# Mutations in an antibody Fv against a bacterial N-acetyltransferase

The target was a bacterial N-acetyltransferase: MIRNEAAGRFELRLDDGHVAFADYRLRDGKVLFPHTVVPPHHEGQGIGSAIAKASLDWARDEGLQVVPACSFYATYMKRHPEFHDLLDADHRERLGL

Starting Fv, with heavy (HC) and light (LC) chains each numbered sequentially: VH: QVQLQESGPGLVKPSETLSLTCTVSGFSVSDDNLHWVRQAPGKGLEWLGVILVVGLEFYNTPFTSRLTISVDTSKNQFSLKLSSVTAADTAVYYCARQKNNALDHWGQGTLVTVSS VL: EIVLTQSPDFQSVTPKEKVTITCRASQSVRFFLHWYQQKPDQSPKLLIKHASFLESGIPSRFSGSGSGTDFTLTINSLEAEDAATYYCQQFYDFISTFGQGTKLEIK

Folding the sequences together gives this model.
């Protein structure tokens, strides 16, 4: 798992040489995750979840609030209470948390 | 199976507010980012805006002062309001669901005519 | 605003031919470029997402390529039902745009 700071994304090189990734954008003490891309032939293997976990752990270590701007991150965070404290109150309420 | 269906008045008078509702089934409006797109007769597709799962809204620049997108989770619906309409707002209006950054499911579209 | 310019606007095509449609973005959209097919009186249908990934249920004669600013949709052996208008869409940031469309007709 690599944080490609120049590209603004977390990357995971897969065993066939393809790359899964999640884009991020930093804004005023927050990180937004607008896009998550897993190659279709690798879907269903927990790759997206591995990227989400690593990036959210990084956001916690950096003291960042998280904005899950794509449905994958929103769904992942709903299911993982250990990351609920990274959401602001308005977003937490909108997600039903 | 995922379905989206637009509904609302087919005729709206100039200067009034165009209101449309998209009723969805096969998914919850609280789980996916939701879009409105329109197409004037004989013209191309024009993206109007999106409402994100977390409630953030983004609108195409010409519409930022006139367009509101909202969600009603209890009815599994989302809506469009476009104020101060003119004949230039005559179009087929589509609602669409975002999955993996792309619009994978669209409603059938509803024609709205702005005329006196 | 990211402007997408498609080429050509219109093309009259013969079945079995290879057809190429281009989409040029005014600034980089990386891979966040999607292709849609719209037949007369129908809703748009997603064909290709992220420049090159074929949507489930779309025939393999369709393919896409490109990244950054230059993208191509290819139909390797045109069939009569492929007569339609094709749109590219970018969704790189939170404001999306469509290309103006490319209409394909059968000769």
């Amino acid at each position: 798992m690599i944080r490609n700071e120049a590209a603004g994304r977390f990357e995971l090189r897969l065993d066939d040489g393809h790359v899964a990734f999640a884009d991020y954008r930093l804004r005023d003490g927050k990180v937004l995750f607008p896009h998550t891309v897993v190659p279709p032939h690798h879907e269903g293997q927990g790759i997206g979840s591995a990227i989400a976990k690593a990036s959210l752990d990084w956001a916690r270590d950096e003291g960042l609030q998280v904005v899950p701007a794509c449905s994958f991150y929103a769904t992942y965070m709903k299911r993982h209470p250990e990351f609920h404290d990274l959401l602001d109150a308005d977003h937490r309420e909108r997600l039903g948390l | 199976q995922v379905q989206l269906q637009e509904s609302g008045p087919g005729l709206v008078k100039p200067s009034e507010t165009l209101s449309l509702t998209c009723t969805v089934s096969g998914f919850s409006v609280s789980d996916d980012n939701l879009h409105w797109v329109r197409q004037a007769p004989g013209k191309g597709l024009e993206w109007l805006g999106v409402i994100l799962v977390v409630g953030l809204e983004f609108y195409n620049t010409p519409f930022t002062s006139r367009l509101t997108i909202s969600v009603d989770t209890s009815k599994n619906q989302f809506s469009l309001k476009l104020s101060s309409v003119t004949a230039a707002d005559t179009a087929v209006y589509y609602c669409a669901r975002q999955k993996n950054n792309a619009l994978d499911h669209w409603g059938q579209g509803t024609l709205v005519t702005v005329s006196s | 605003e990211i402007v997408l310019t498609q080429s050509p606007d219109f093309q009259s095509v013969t079945p079995k031919e290879k057809v190429t449609i281009t989409c040029r973005a005014s600034q980089s959209v990386r891979f966040f470029l999607h292709w849609y097919q719209q037949k007369p009186d129908q809703s748009p249908k997603l064909l290709i997402k992220h420049a090159s990934f074929l949507e489930s249920g779309i025939p393999s004669r369709f393919s896409g390529s490109g990244s950054g600013t230059d993208f191509t949709l290819t139909i390797n052996s045109l069939e009569a039902e492929d007569a339609a208008t094709y749109y590219c869409q970018q969704f790189y940031d939170f404001i999306s745009t469509f290309g103006q469309g490319t209409k394909l007709e059968i000769k």

All structures and outcomes here were predicted, and none rests on a binding measurement.

## LC Phe91 to Ile

Mutating LC Phe91 to Ile left predicted binding about the same. In CDR-L3, Phe had only grazed target His35, whereas Ile formed a backbone hydrogen bond to it. Elsewhere, HC Val53 lost its packing against target Ser71, which may have offset any gain. The starting design remained the running best.

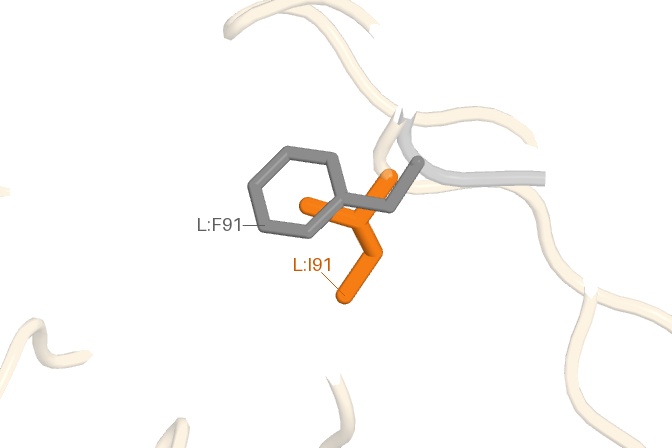
LC Phe91 (gray) to Ile (orange), with no target residue (blue in close-ups) near enough to be drawn. Each close-up shows one of several predicted models, with close polar atoms joined by dashes; the text counts only contacts that most of the models share.

## HC Val53 to Ile

HC Val53 to Ile came out behind in the prediction. This CDR-H2 valine had rested against Ser71 and Ala74 on a target helix, and the variant could not be placed with confidence. The site may have lacked room for an extra carbon.

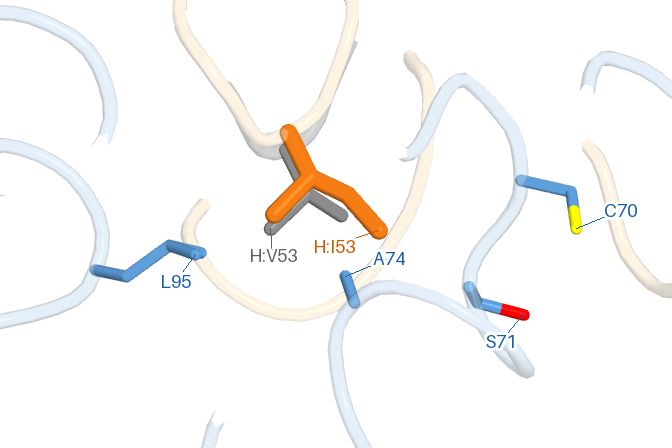
HC Val53 to Ile, with target Cys70, Ser71, Ala74 and Leu95.

## LC Asp93 to Gln

With LC Asp93 mutated to Gln, predicted binding was far weaker. The CDR-L3 aspartate had made only marginal contact with target Arg25, yet the variant had no reliable binding orientation. That contact hardly explained so large a loss, though the negative charge may have complemented the arginine or supported the loop.

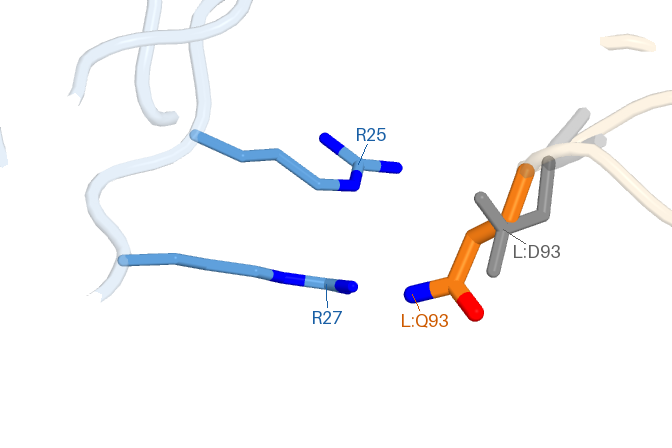
LC Asp93 to Gln, near target Arg25 and Arg27.

## HC Asn101 to His

HC Asn101 to His was predicted to weaken binding greatly. Asn had hydrogen-bonded to target His35 from CDR-H3, while the mutated complex was too uncertain to interpret. A bulkier ring probably could not fit where the small amide had sat.

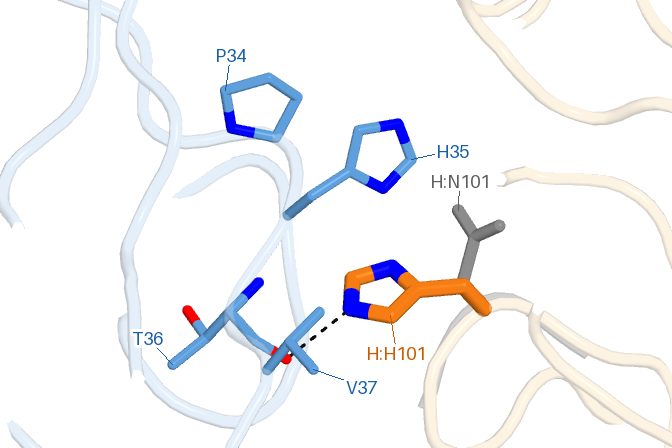
HC Asn101 to His, beside target Pro34, His35, Thr36 and Val37.

## HC Val53 to Trp

The prediction put HC Val53 to Trp far behind the running best. Valine's fit against target Ser71 and Ala74 gave way to an uncertain placement of the Fv. Together with the Ile result, this suggested that the penalty grew with side-chain size.

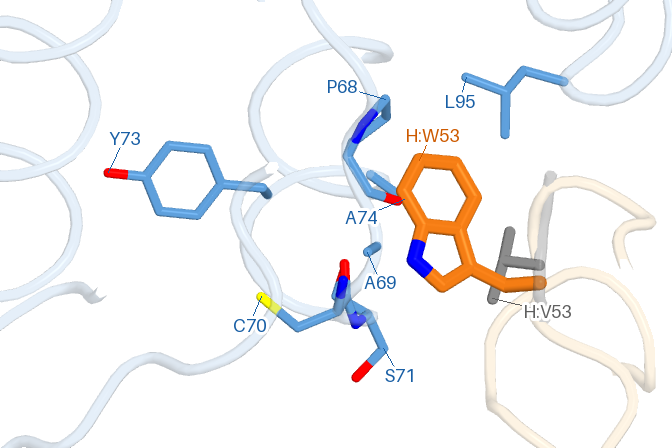
HC Val53 to Trp laid onto the earlier design's pose, among target residues including Pro68, Ser71, Tyr73 and Ala74.

## LC Phe91 to Ser

LC Phe91 to Ser came out ahead in the prediction and became the running best. A glancing contact with target His35 became a backbone hydrogen bond. LC Phe32 also gained packing against target Val37, although HC Asn101 lost its hydrogen bond to target His35. Ile had made the same backbone bond without benefit, so serine's small size or polarity was the likelier advantage.

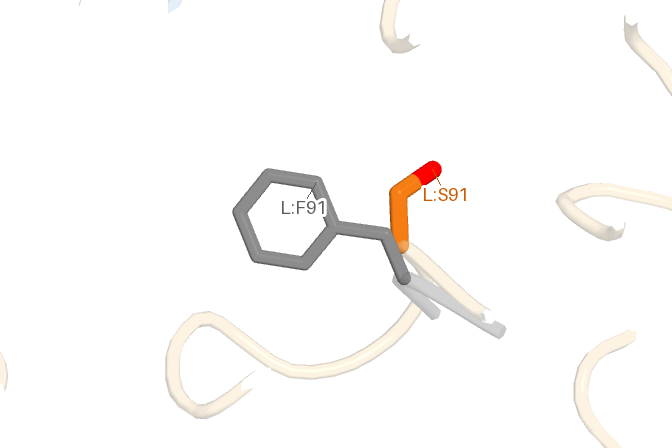
LC Phe91 to Ser, with no target residue close enough to show.

## HC Leu56 to Tyr

Predicted binding was weaker after mutating HC Leu56 to Tyr. The CDR-H2 leucine had only brushed target Val67 and His91, and the aromatic ring packed against both. The fuller contact did not explain the loss, and Leu was retained.

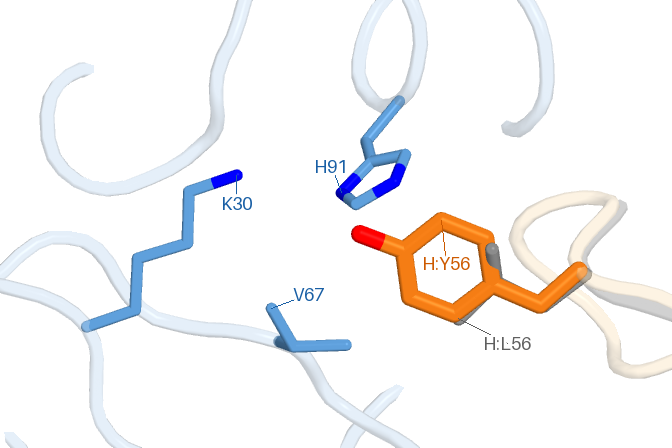
HC Leu56 to Tyr, with target Lys30, Val67 and His91.

## HC Val53 to Ile, with LC Ser91 present

In this step, HC Val53 to Ile was again predicted to weaken binding. This time Ile lay against target Ser71 and Ala74, just as Val had. It added bulk without finding new partners, consistent with a site that valine already filled.

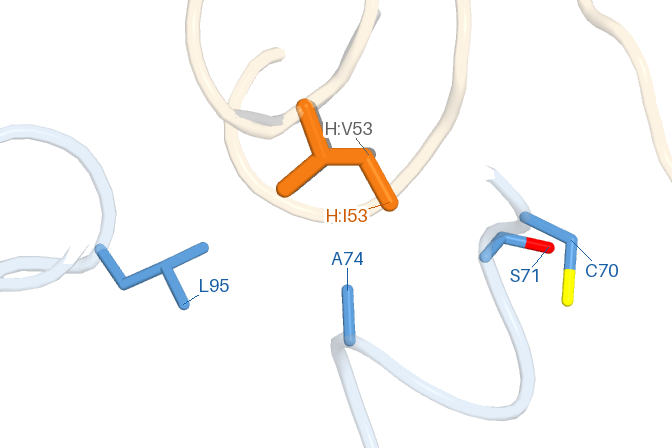
HC Val53 to Ile, alongside target Cys70, Ser71, Ala74 and Leu95.

## HC Val54 to Thr

HC Val54 to Thr came out far behind in the prediction. Val had nestled among target Pro68, His91 and Leu95, but no dependable arrangement emerged with Thr. Since the two side chains have similar shapes, the likely cost was putting a hydroxyl into a largely nonpolar patch.

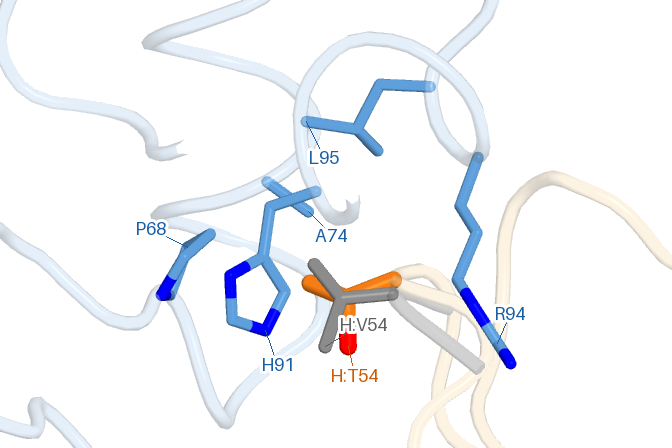
HC Val54 to Thr, amid target Pro68, Ala74, His91, Arg94 and Leu95.

## LC Tyr92 to Glu

With LC Tyr92 mutated to Glu, predicted binding was stronger, and the mutation was carried forward. Glu kept tyrosine's backbone hydrogen bond to target Arg25 and added a salt bridge to the same strand residue. This charge pairing apparently outweighed a new close approach between the positively charged LC Arg30 and target Arg25.

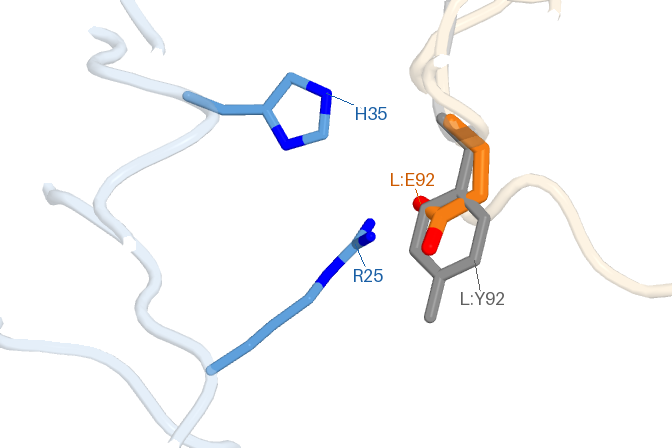
LC Tyr92 to Glu, with target Arg25 and His35.

## HC Asn33 to Leu

Mutating HC Asn33 to Leu made predicted binding much weaker. In CDR-H1, Asn had hydrogen-bonded to the backbone of target Ala69, whereas Leu lay against target Cys70 and Ser71. HC Val53 also traded contact with target Ser71 for Leu95. Nonpolar packing seemed a poor substitute for satisfying the target loop's backbone.

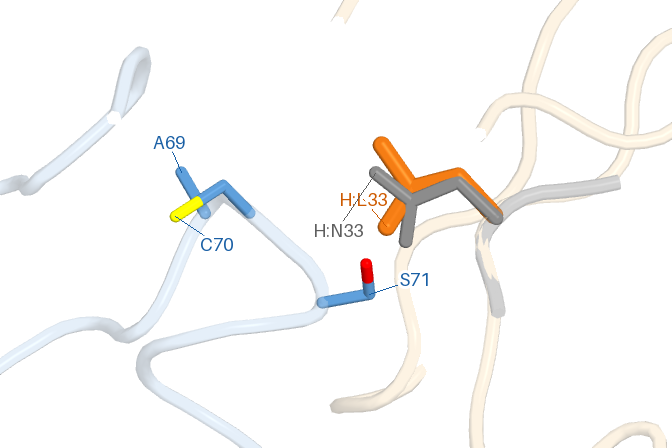
HC Asn33 to Leu, next to target Ala69, Cys70 and Ser71.

## HC Val54 to Lys

HC Val54 to Lys was predicted to weaken binding sharply. Where Val had fitted against target Pro68, His91 and Leu95, Lys left the binding geometry in doubt. As with Thr, the patch appeared to reject polarity, here carried on a long, charged side chain.

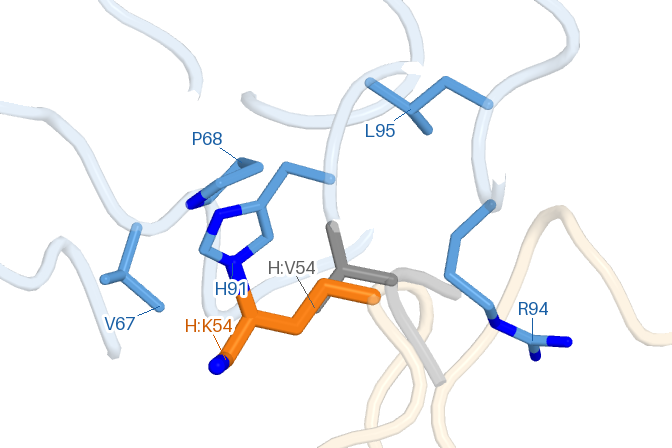
HC Val54 to Lys, with target Val67, Pro68, His91, Arg94 and Leu95.

## HC Gly55 to Trp

The step from HC Gly55 to Trp came out far behind in the prediction. Gly had scarcely reached target Arg94. Trp packed against that arginine, and both it and HC Val54 gained backbone hydrogen bonds to it. These contacts did not account for the result; perhaps CDR-H2 needed glycine's backbone freedom.

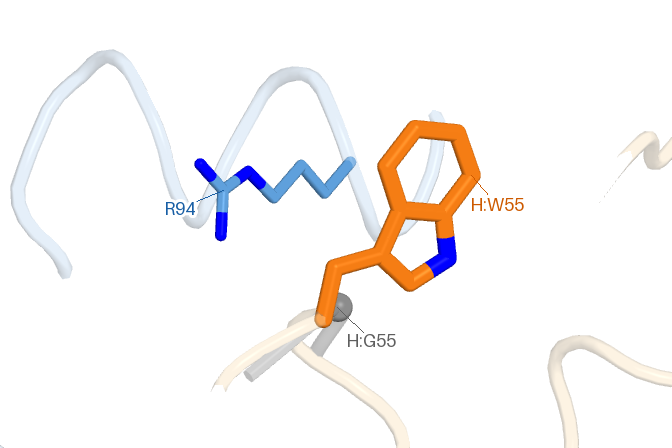
HC Gly55 to Trp, beside target Arg94.

## LC Phe31 to Gln

LC Phe31 to Gln was predicted to strengthen binding and joined the running best. The CDR-L1 phenylalanine had made no consistent target contact, while Gln settled against Phe21 on a target strand. Its slimmer, flexible side chain may have reached the ring more easily. HC Asp32 also gained a hydrogen bond to target Ser71.

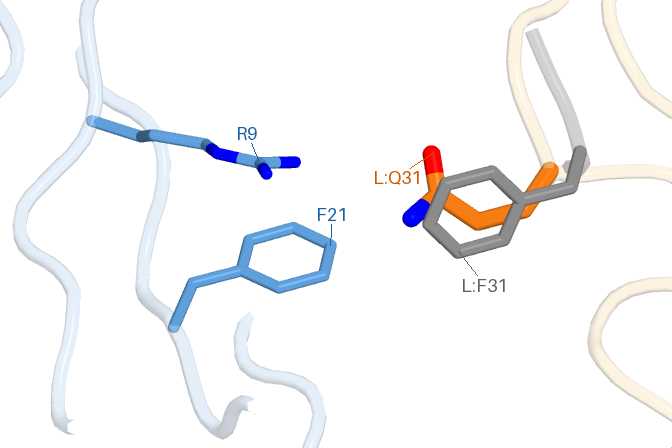
LC Phe31 to Gln, near target Arg9 and Phe21.

## HC Asp32 to Phe

HC Asp32 to Phe came out ahead in the prediction and was kept. The CDR-H1 aspartate had hydrogen-bonded to target Ser71, which Phe merely skimmed. The contacts offered no explanation, although removing a charge from the interface may have lowered the cost of shedding water.

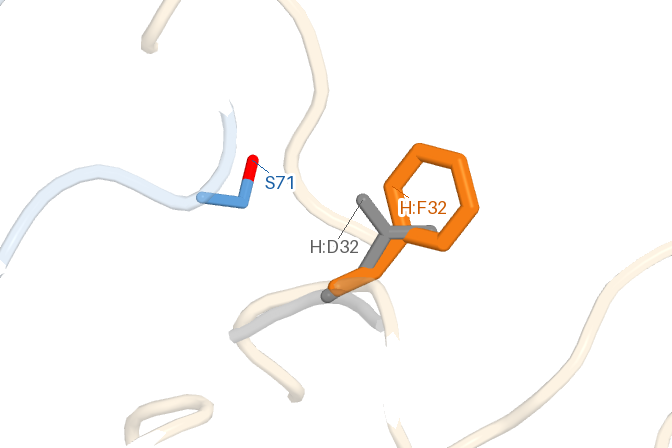
HC Asp32 to Phe, with target Ser71.

## The combined mutations

The best design overall carried LC Phe91 to Ser, LC Tyr92 to Glu, LC Phe31 to Gln and HC Asp32 to Phe. Its predicted binding was far stronger than the starting design's, and its interface was modelled with confidence.

Final sequence: VH: QVQLQESGPGLVKPSETLSLTCTVSGFSVSDFNLHWVRQAPGKGLEWLGVILVVGLEFYNTPFTSRLTISVDTSKNQFSLKLSSVTAADTAVYYCARQKNNALDHWGQGTLVTVSS VL: EIVLTQSPDFQSVTPKEKVTITCRASQSVRQFLHWYQQKPDQSPKLLIKHASFLESGIPSRFSGSGSGTDFTLTINSLEAEDAATYYCQQSEDFISTFGQGTKLEIK

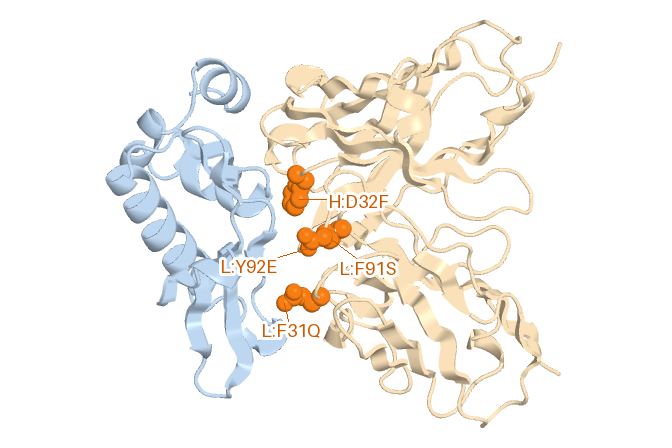
The whole final complex, with the target pale blue, the binder pale orange and side chains that differ from the start as orange spheres.

## What the predictions favored

On the heavy chain, the predictions favored compact nonpolar side chains: HC Val53 against target Ser71 and Ala74, and HC Val54 against target Pro68, His91 and Leu95. Small amides suited HC Asn33 and HC Asn101, which in the final design hydrogen-bonded to the backbones of target Ala69 and Thr36, respectively.

On the light chain, they favored acidic LC Glu92 and LC Asp93 near target Arg25, a small LC Ser91 by target His35, and a flexible LC Gln31 against target Phe21.

Other contacts were never probed by mutation. Salt bridges joined HC Asp31 to target Lys78 and LC Arg30 to target Asp23, while HC Leu52 and the rings of LC Phe32, His50, Phe53 and Phe94 supplied packing.

The predictions argued against extra bulk at HC 53 or HC 101, polarity at HC 54, large aromatics at HC 55 or HC 56, and giving up HC Asn33 or LC Asp93. Added contact alone was an unreliable guide to stronger predicted binding.